Q: The target is an antibiotic biosynthesis monooxygenase from Microbacteriaceae.

Target sequence: MTTEHLIVVAIATAQAGREAELKSRLEGVATASWDEPGVVSYAVHDLRDAPGSFMMVEVYASQKAFDAHLETPHVTALIADLGSLVEGELVVHQGVATDFSHGPKGVL

Starting minibinder sequence: GSEEKIKKALESLAKILTNMLKYFSPWDYERFAEIALRIFRRFLKALKEHHHHHGHDDDDEDEEDLEIIAIEIFEKMMKKIEKLFEKRRRRRRQ

Predicted starting complex, target first:
């Protein structure tokens, strides 16, 4: 059977005065992530209703692909610095597509 | 000393592993531990490369001592993390 894509949505709110630095770090992680064979997409968004917060929408080919992503130097470097860059905790949700016949616009 | 360098490098690993917990359910300790071990191996490799490049002689005994210290520190980290997973499981049962 086809391995299901894993969707990860993460929201990071910068500590006061660290907004540009956090954005730059997240964009650096996105750029490095595009070289990973298991990353289908990794996209960084400004959160429209909360300046200084960023929303990542990430698509992985499988659970194993996401596990490999977590192990990379670019991710572990960012995770090591979260306490100094991010206010509070990351908000992270993970999901897979529901079990119905998705059309082309329903597939990530 | 070398032992102090190992301890500082592994403090960074401890932050990584602690911050990574939110990606795992309380019942996923084995998957977490496999990932943690692979990250640890990368850190250990980097420590060995720094030891060689900073003019130490090629005495394998020094390398073995550094590895033993790193493994002991990592094992203590993982014991603490495993207890955190157990604690998270107990909270979910209530």

A: All structures and binding outcomes here are computed predictions, not assay measurements.

Q: In the first round, is Asn19Asp + Phe24Gln a favourable change to the binder?

A: No, it is predicted to be strongly unfavourable, so the starting design remains the parent sequence. Binder Asn19 lies against target Ile79 and hydrogen-bonds to its backbone, while binder Phe24 covers target Leu70. The variant cannot be placed reliably. Losing a hydrogen-bond donor or a hydrophobic ring could each be responsible.

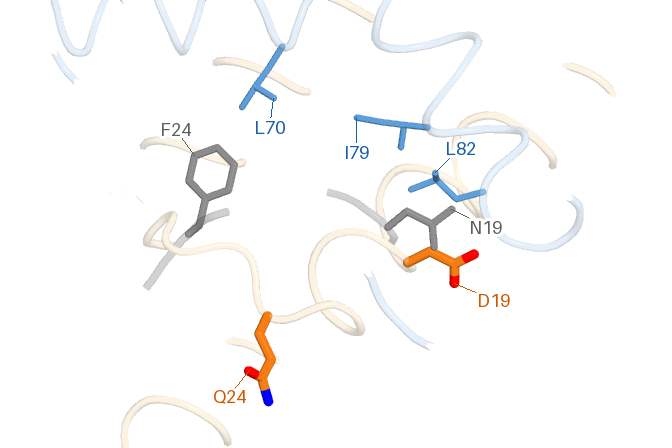
Asn19Asp + Phe24Gln overlaid on the parent pose, with old side chains gray, new ones orange, and target Leu70, Ile79 and Leu82 blue. Throughout, dashed lines are the polar contacts of just the one model drawn; the discussion ignores those that don't recur across predictions.

Q: Is Ser12Met an upgrade or a downgrade?

A: A large predicted downgrade, and it is dropped. Binder Ser12 only grazes target Ala80, and with methionine no dependable arrangement emerges. There may be too little room for the longer side chain.

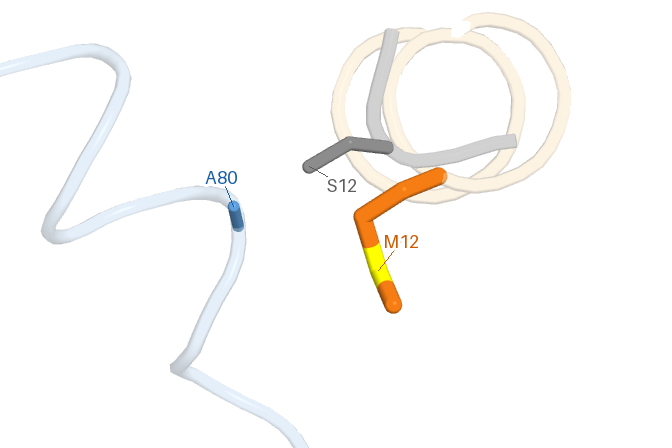
Ser12Met overlaid on the parent pose, beside target Ala80.

Q: Does Met20Leu + Lys22Asn bind less or more avidly than the parent sequence?

A: More avidly, by prediction, and both replacements carry forward. Binder Leu20 keeps methionine's contact with target Leu70 and adds Ile79. Binder Asn22 gives up lysine's salt bridge to target Glu89 and hardly meets the surface. Binder Tyr23 gains target Leu90, while binder Ile16 loses target Ile79. Branched leucine may fit this hydrophobic patch better, though neither replacement is tested alone.

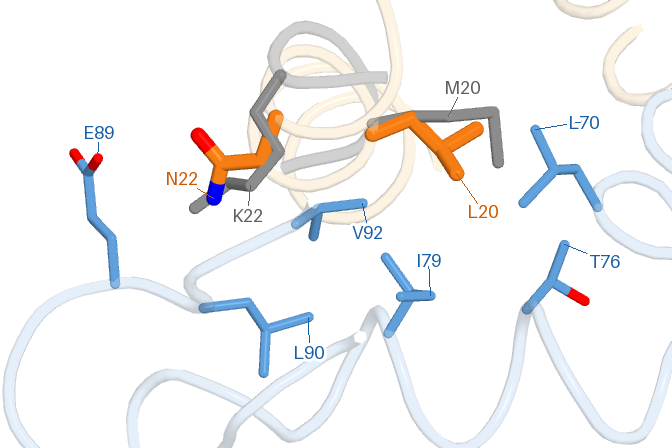
Met20Leu + Lys22Asn with target Leu70, Thr76, Ile79, Glu89, Leu90 and Val92.

Q: Does Arg38Thr + Ile39Lys improve binding?

A: No, modelled binding declines, and the parent sequence stays. Binder Thr38 still touches target Glu71 but cannot form arginine's salt bridge. Binder Lys39 trades packing against target Glu71 and Thr76 for hydrogen bonds to Thr76 and the Leu70 backbone. Binder Ile35 gains target Leu70, but binder Arg31 packs less on target Asp67, and binder Arg42 loses target Pro73 and Thr76. The gains apparently fall short of the losses.

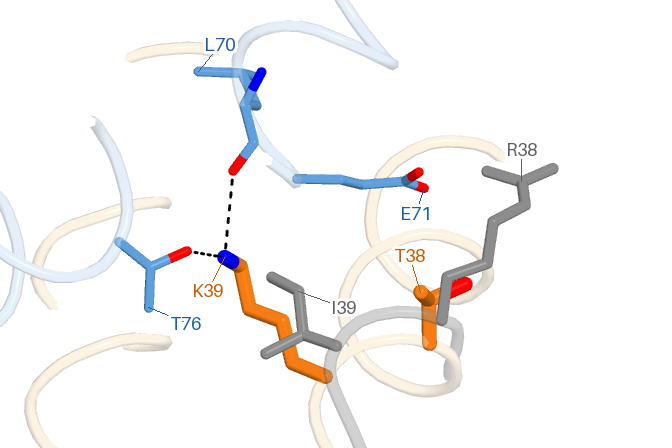
Arg38Thr + Ile39Lys with target Leu70, Glu71 and Thr76.

Q: Is Arg42Met a favourable replacement?

A: No, the prediction is unfavourable, and it is set aside. Binder Arg42 rests on target Pro73 and hydrogen-bonds to Thr76 and the Glu71 backbone. Methionine only leans on target Glu71, and its side chain cannot donate those bonds, which probably explains the decline.

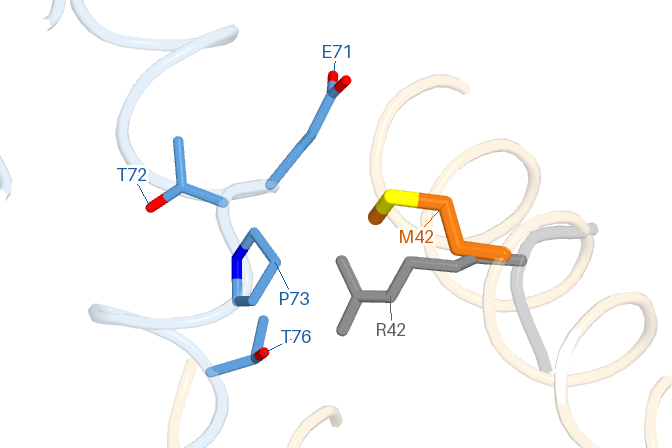
Arg42Met with target Glu71, Thr72, Pro73 and Thr76.

Q: Is Ile35Val an upgrade or a downgrade?

A: A predicted upgrade, and it joins the parent sequence. Binder Val35 is one carbon smaller yet still sits against target Asp67 and Glu71, and binder Ile16 regains target Ile79. The smaller side chain may let the binder's helices settle more snugly.

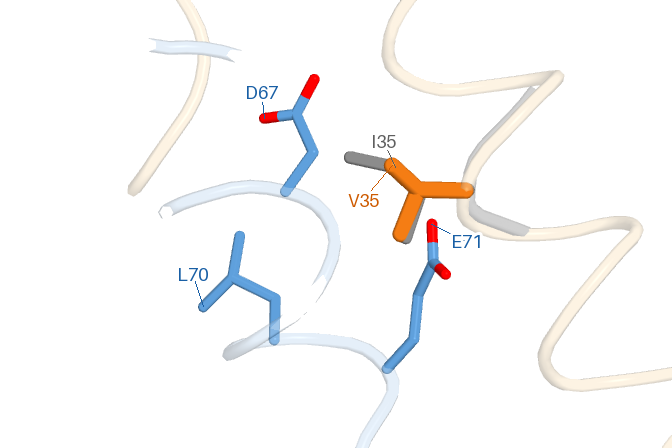
Ile35Val with target Asp67, Leu70 and Glu71.

Q: Does Val35Arg bind less or more avidly?

A: Far less avidly in the prediction, so valine stays. Binder Val35 nestles against target Asp67 and Glu71, whereas the variant has no trustworthy placement. Those acids might seem to invite a positive charge, but arginine is probably too bulky here.

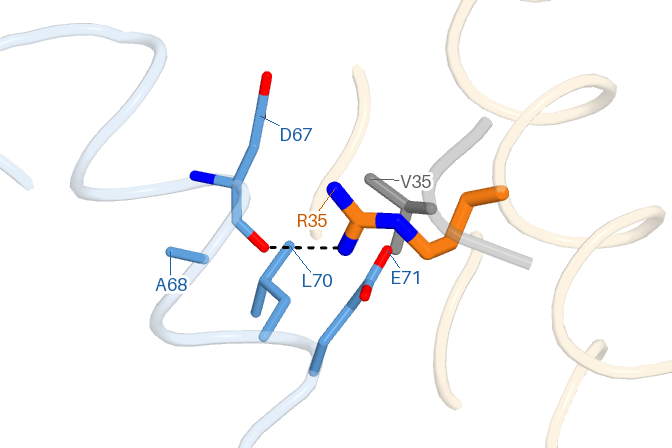
Val35Arg with target Asp67, Ala68, Leu70 and Glu71.

Q: Does Arg31Tyr + Arg38Tyr improve on the parent sequence?

A: No, computed binding declines sharply, and neither is kept. Binder Arg31 and Arg38 form salt bridges with target Asp67 and Glu71, respectively. Neutral tyrosines cannot pair with those charges, which may be why no convincing complex emerges.

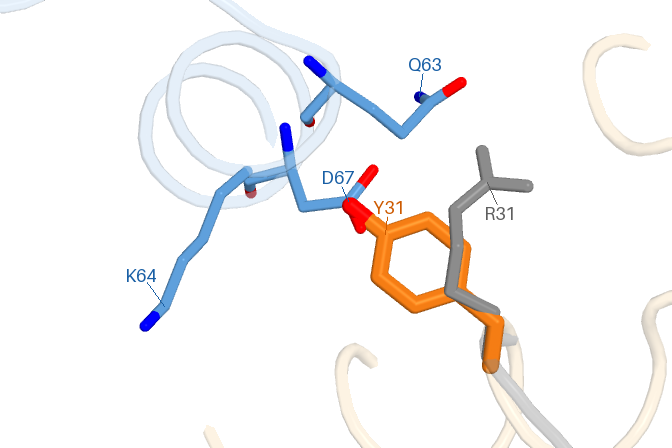
Arg31Tyr overlaid on the parent pose, near target Gln63, Lys64 and Asp67.

Q: Is Arg42His favourable for binding?

A: No, it is modelled as unfavourable, and arginine remains. Binder His42 merely brushes target Glu71, losing both arginine's hydrogen bonds and its contact with target Pro73. Taken with the methionine round, this suggests the position needs reach as well as hydrogen-bond donors.

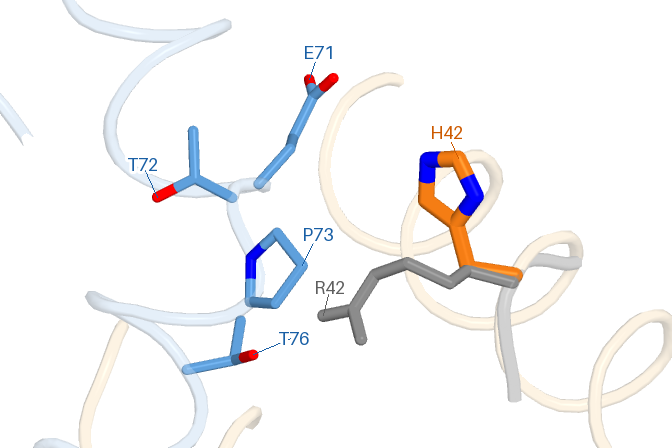
Arg42His with target Glu71, Thr72, Pro73 and Thr76.

Q: Is Arg38His an upgrade or a downgrade?

A: Neither; it is a predicted sideways move, and the parent sequence keeps arginine. Binder His38 still lies against target Glu71, with a hydrogen bond replacing the salt bridge. A polar link to this glutamate may be enough without a full charge.

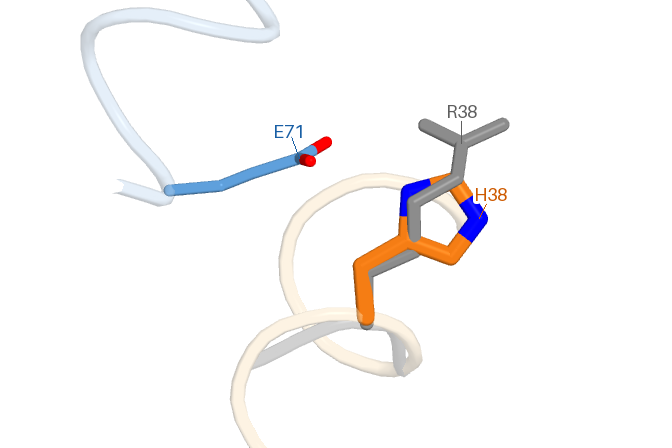
Arg38His with target Glu71.

Q: Does Ala46Glu bind less or more avidly?

A: It is expected to bind more avidly, and it is carried forward. Binder position 46, in the second helix, has no lasting contact with the target as either alanine or glutamate, so the contacts do not explain the gain.

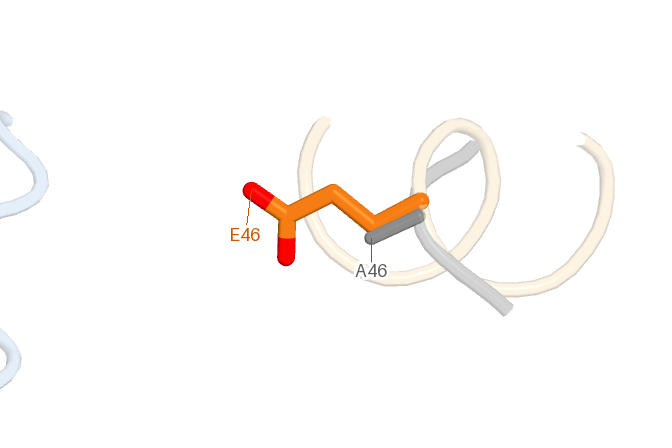
Ala46Glu, with no target residue close enough to draw.

Q: Does Val35Leu + Arg38Lys improve binding?

A: No, predicted binding declines, and the pair is dropped. Binder Leu35 keeps target Glu71 but exchanges Asp67 for Leu70. Binder Lys38 touches target Glu71 without forming the salt bridge, despite its positive charge. Either the added bulk or the missing polar link could account for this.

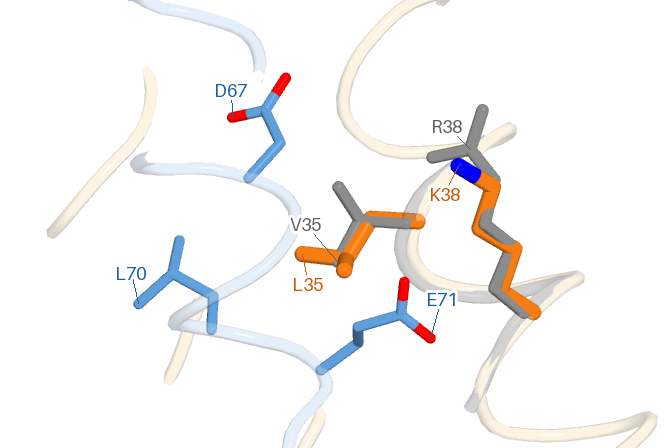
Val35Leu + Arg38Lys with target Asp67, Leu70 and Glu71.

Q: Is Lys15Gln + Arg31Asn a favourable change?

A: No, it is computed to be very unfavourable, leaving the parent sequence unchanged. Binder position 15 skims target Ala80 either way. Binder Asn31, short and neutral, loses arginine's packing on target Gln63 and Asp67, along with the Asp67 salt bridge. That is a plausible cause, though this round does not isolate it.

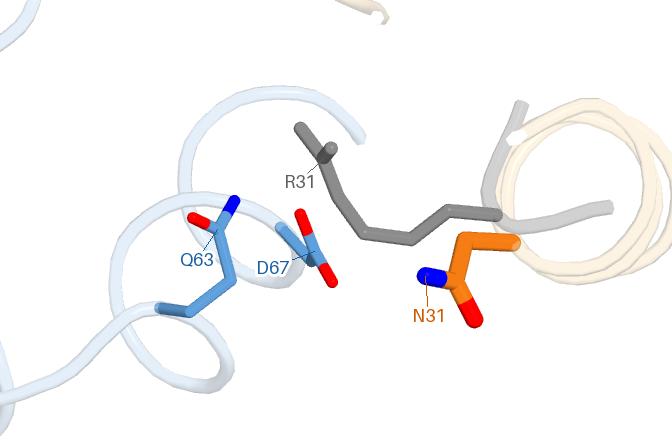
Arg31Asn with target Gln63 and Asp67.

Q: Is Ile39Phe an upgrade or a downgrade?

A: A steep downgrade in the prediction, so isoleucine stays. Binder Phe39 still meets target Glu71 and Thr76, but binder Ile16 loses target Thr76, and binder Arg42 loses target Pro73 and its bond to the Glu71 backbone. The larger ring may wedge its neighbours away from the target.

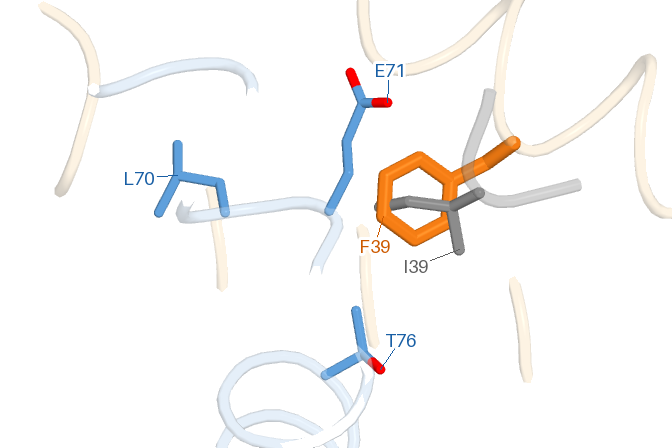
Ile39Phe with target Leu70, Glu71 and Thr76.

Q: Does Ile16Ser + Val35Lys bind less or more avidly?

A: Much less avidly, as modelled, and both are discarded. In the parent sequence, Ile16 covers target Thr76, Ile79 and Ala80, and binder Val35 fits against target Asp67 and Glu71. The variant's placement is uncertain. Serine may remove hydrophobic packing and lysine may crowd a tight spot, but their effects cannot be separated.

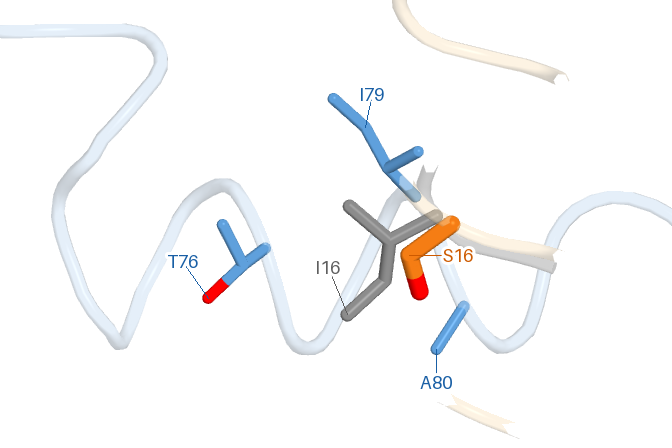
Ile16Ser overlaid on the parent pose, near target Thr76, Ile79 and Ala80.

Q: Does Lys5Phe + Val35Ile improve on the parent sequence?

A: No, binding is expected to decline, and neither is adopted. Binder position 5 makes no stable target contact in either form, and binder Ile35 meets the same target Asp67 and Glu71 as valine. These contacts offer no explanation, although the result agrees with the earlier preference for valine.

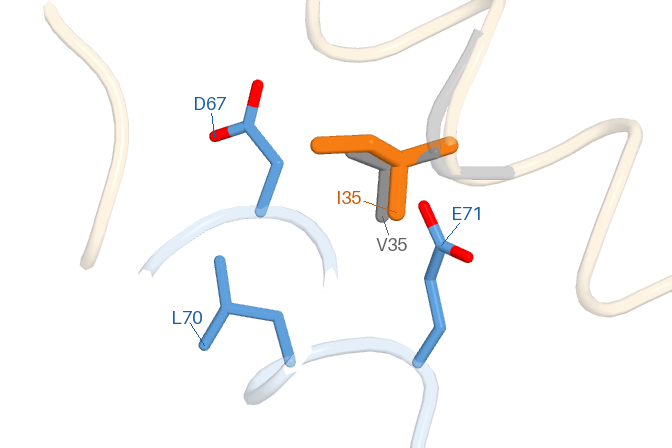
Val35Ile with target Asp67, Leu70 and Glu71.

Q: Is Arg31Gln a favourable replacement?

A: No, it is predicted to be highly unfavourable, and arginine is retained. Binder Gln31 still touches target Gln63, but offers target Asp67 only a hydrogen bond in place of packing and a salt bridge. This lone replacement suggests that arginine's charge and reach matter greatly here.

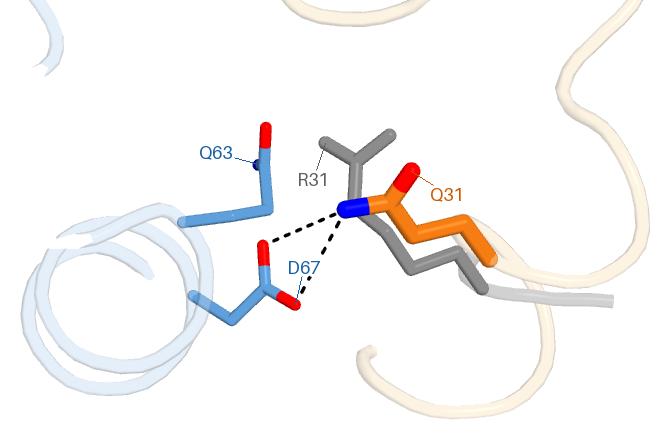
Arg31Gln with target Gln63 and Asp67.

Q: Which design is best overall?

A: The one carrying Met20Leu + Lys22Asn + Ile35Val + Ala46Glu. It is predicted to bind far better than the start, with a confidently modelled interface.

Final sequence: GSEEKIKKALESLAKILTNLLNYFSPWDYERFAEVALRIFRRFLKELKEHHHHHGHDDDDEDEEDLEIIAIEIFEKMMKKIEKLFEKRRRRRRQ

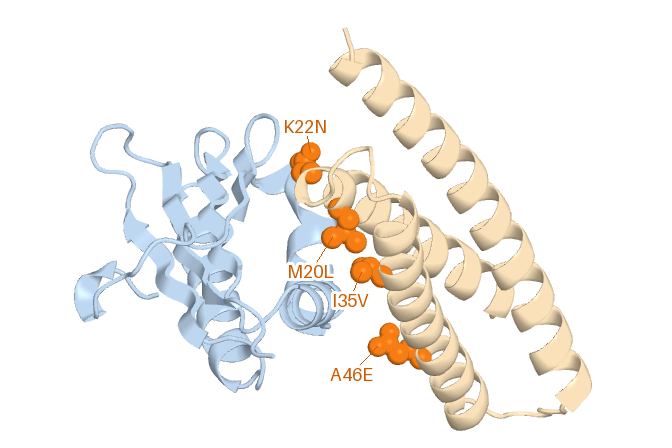
The final complex, with the target pale blue, the binder pale orange and side chains that differ from the start as orange spheres.

Q: What does this target want from a binder?

A: The predictions favour hydrophobic side chains on the binder's first helix and the following loop, where Ile16, Leu20, Tyr23 and Phe24 cover the patch around target Leu70 and Ile79. Binder Asn19 adds a hydrogen bond to the target Ile79 backbone. None of these is varied alone, so their individual worth is less certain.

On the binder's second helix, they favour Arg31 paired with target Asp67, arginine or histidine at 38 bonding to target Glu71, and Arg42 reaching target Thr76 and the Glu71 backbone. Between these, compact branched side chains fare best: valine at 35 and isoleucine at 39.

The predictions argue against extra bulk at binder positions 12, 35 and 39, even a complementary charge at 35, and against trading Arg31 or Arg42 for shorter, neutral residues.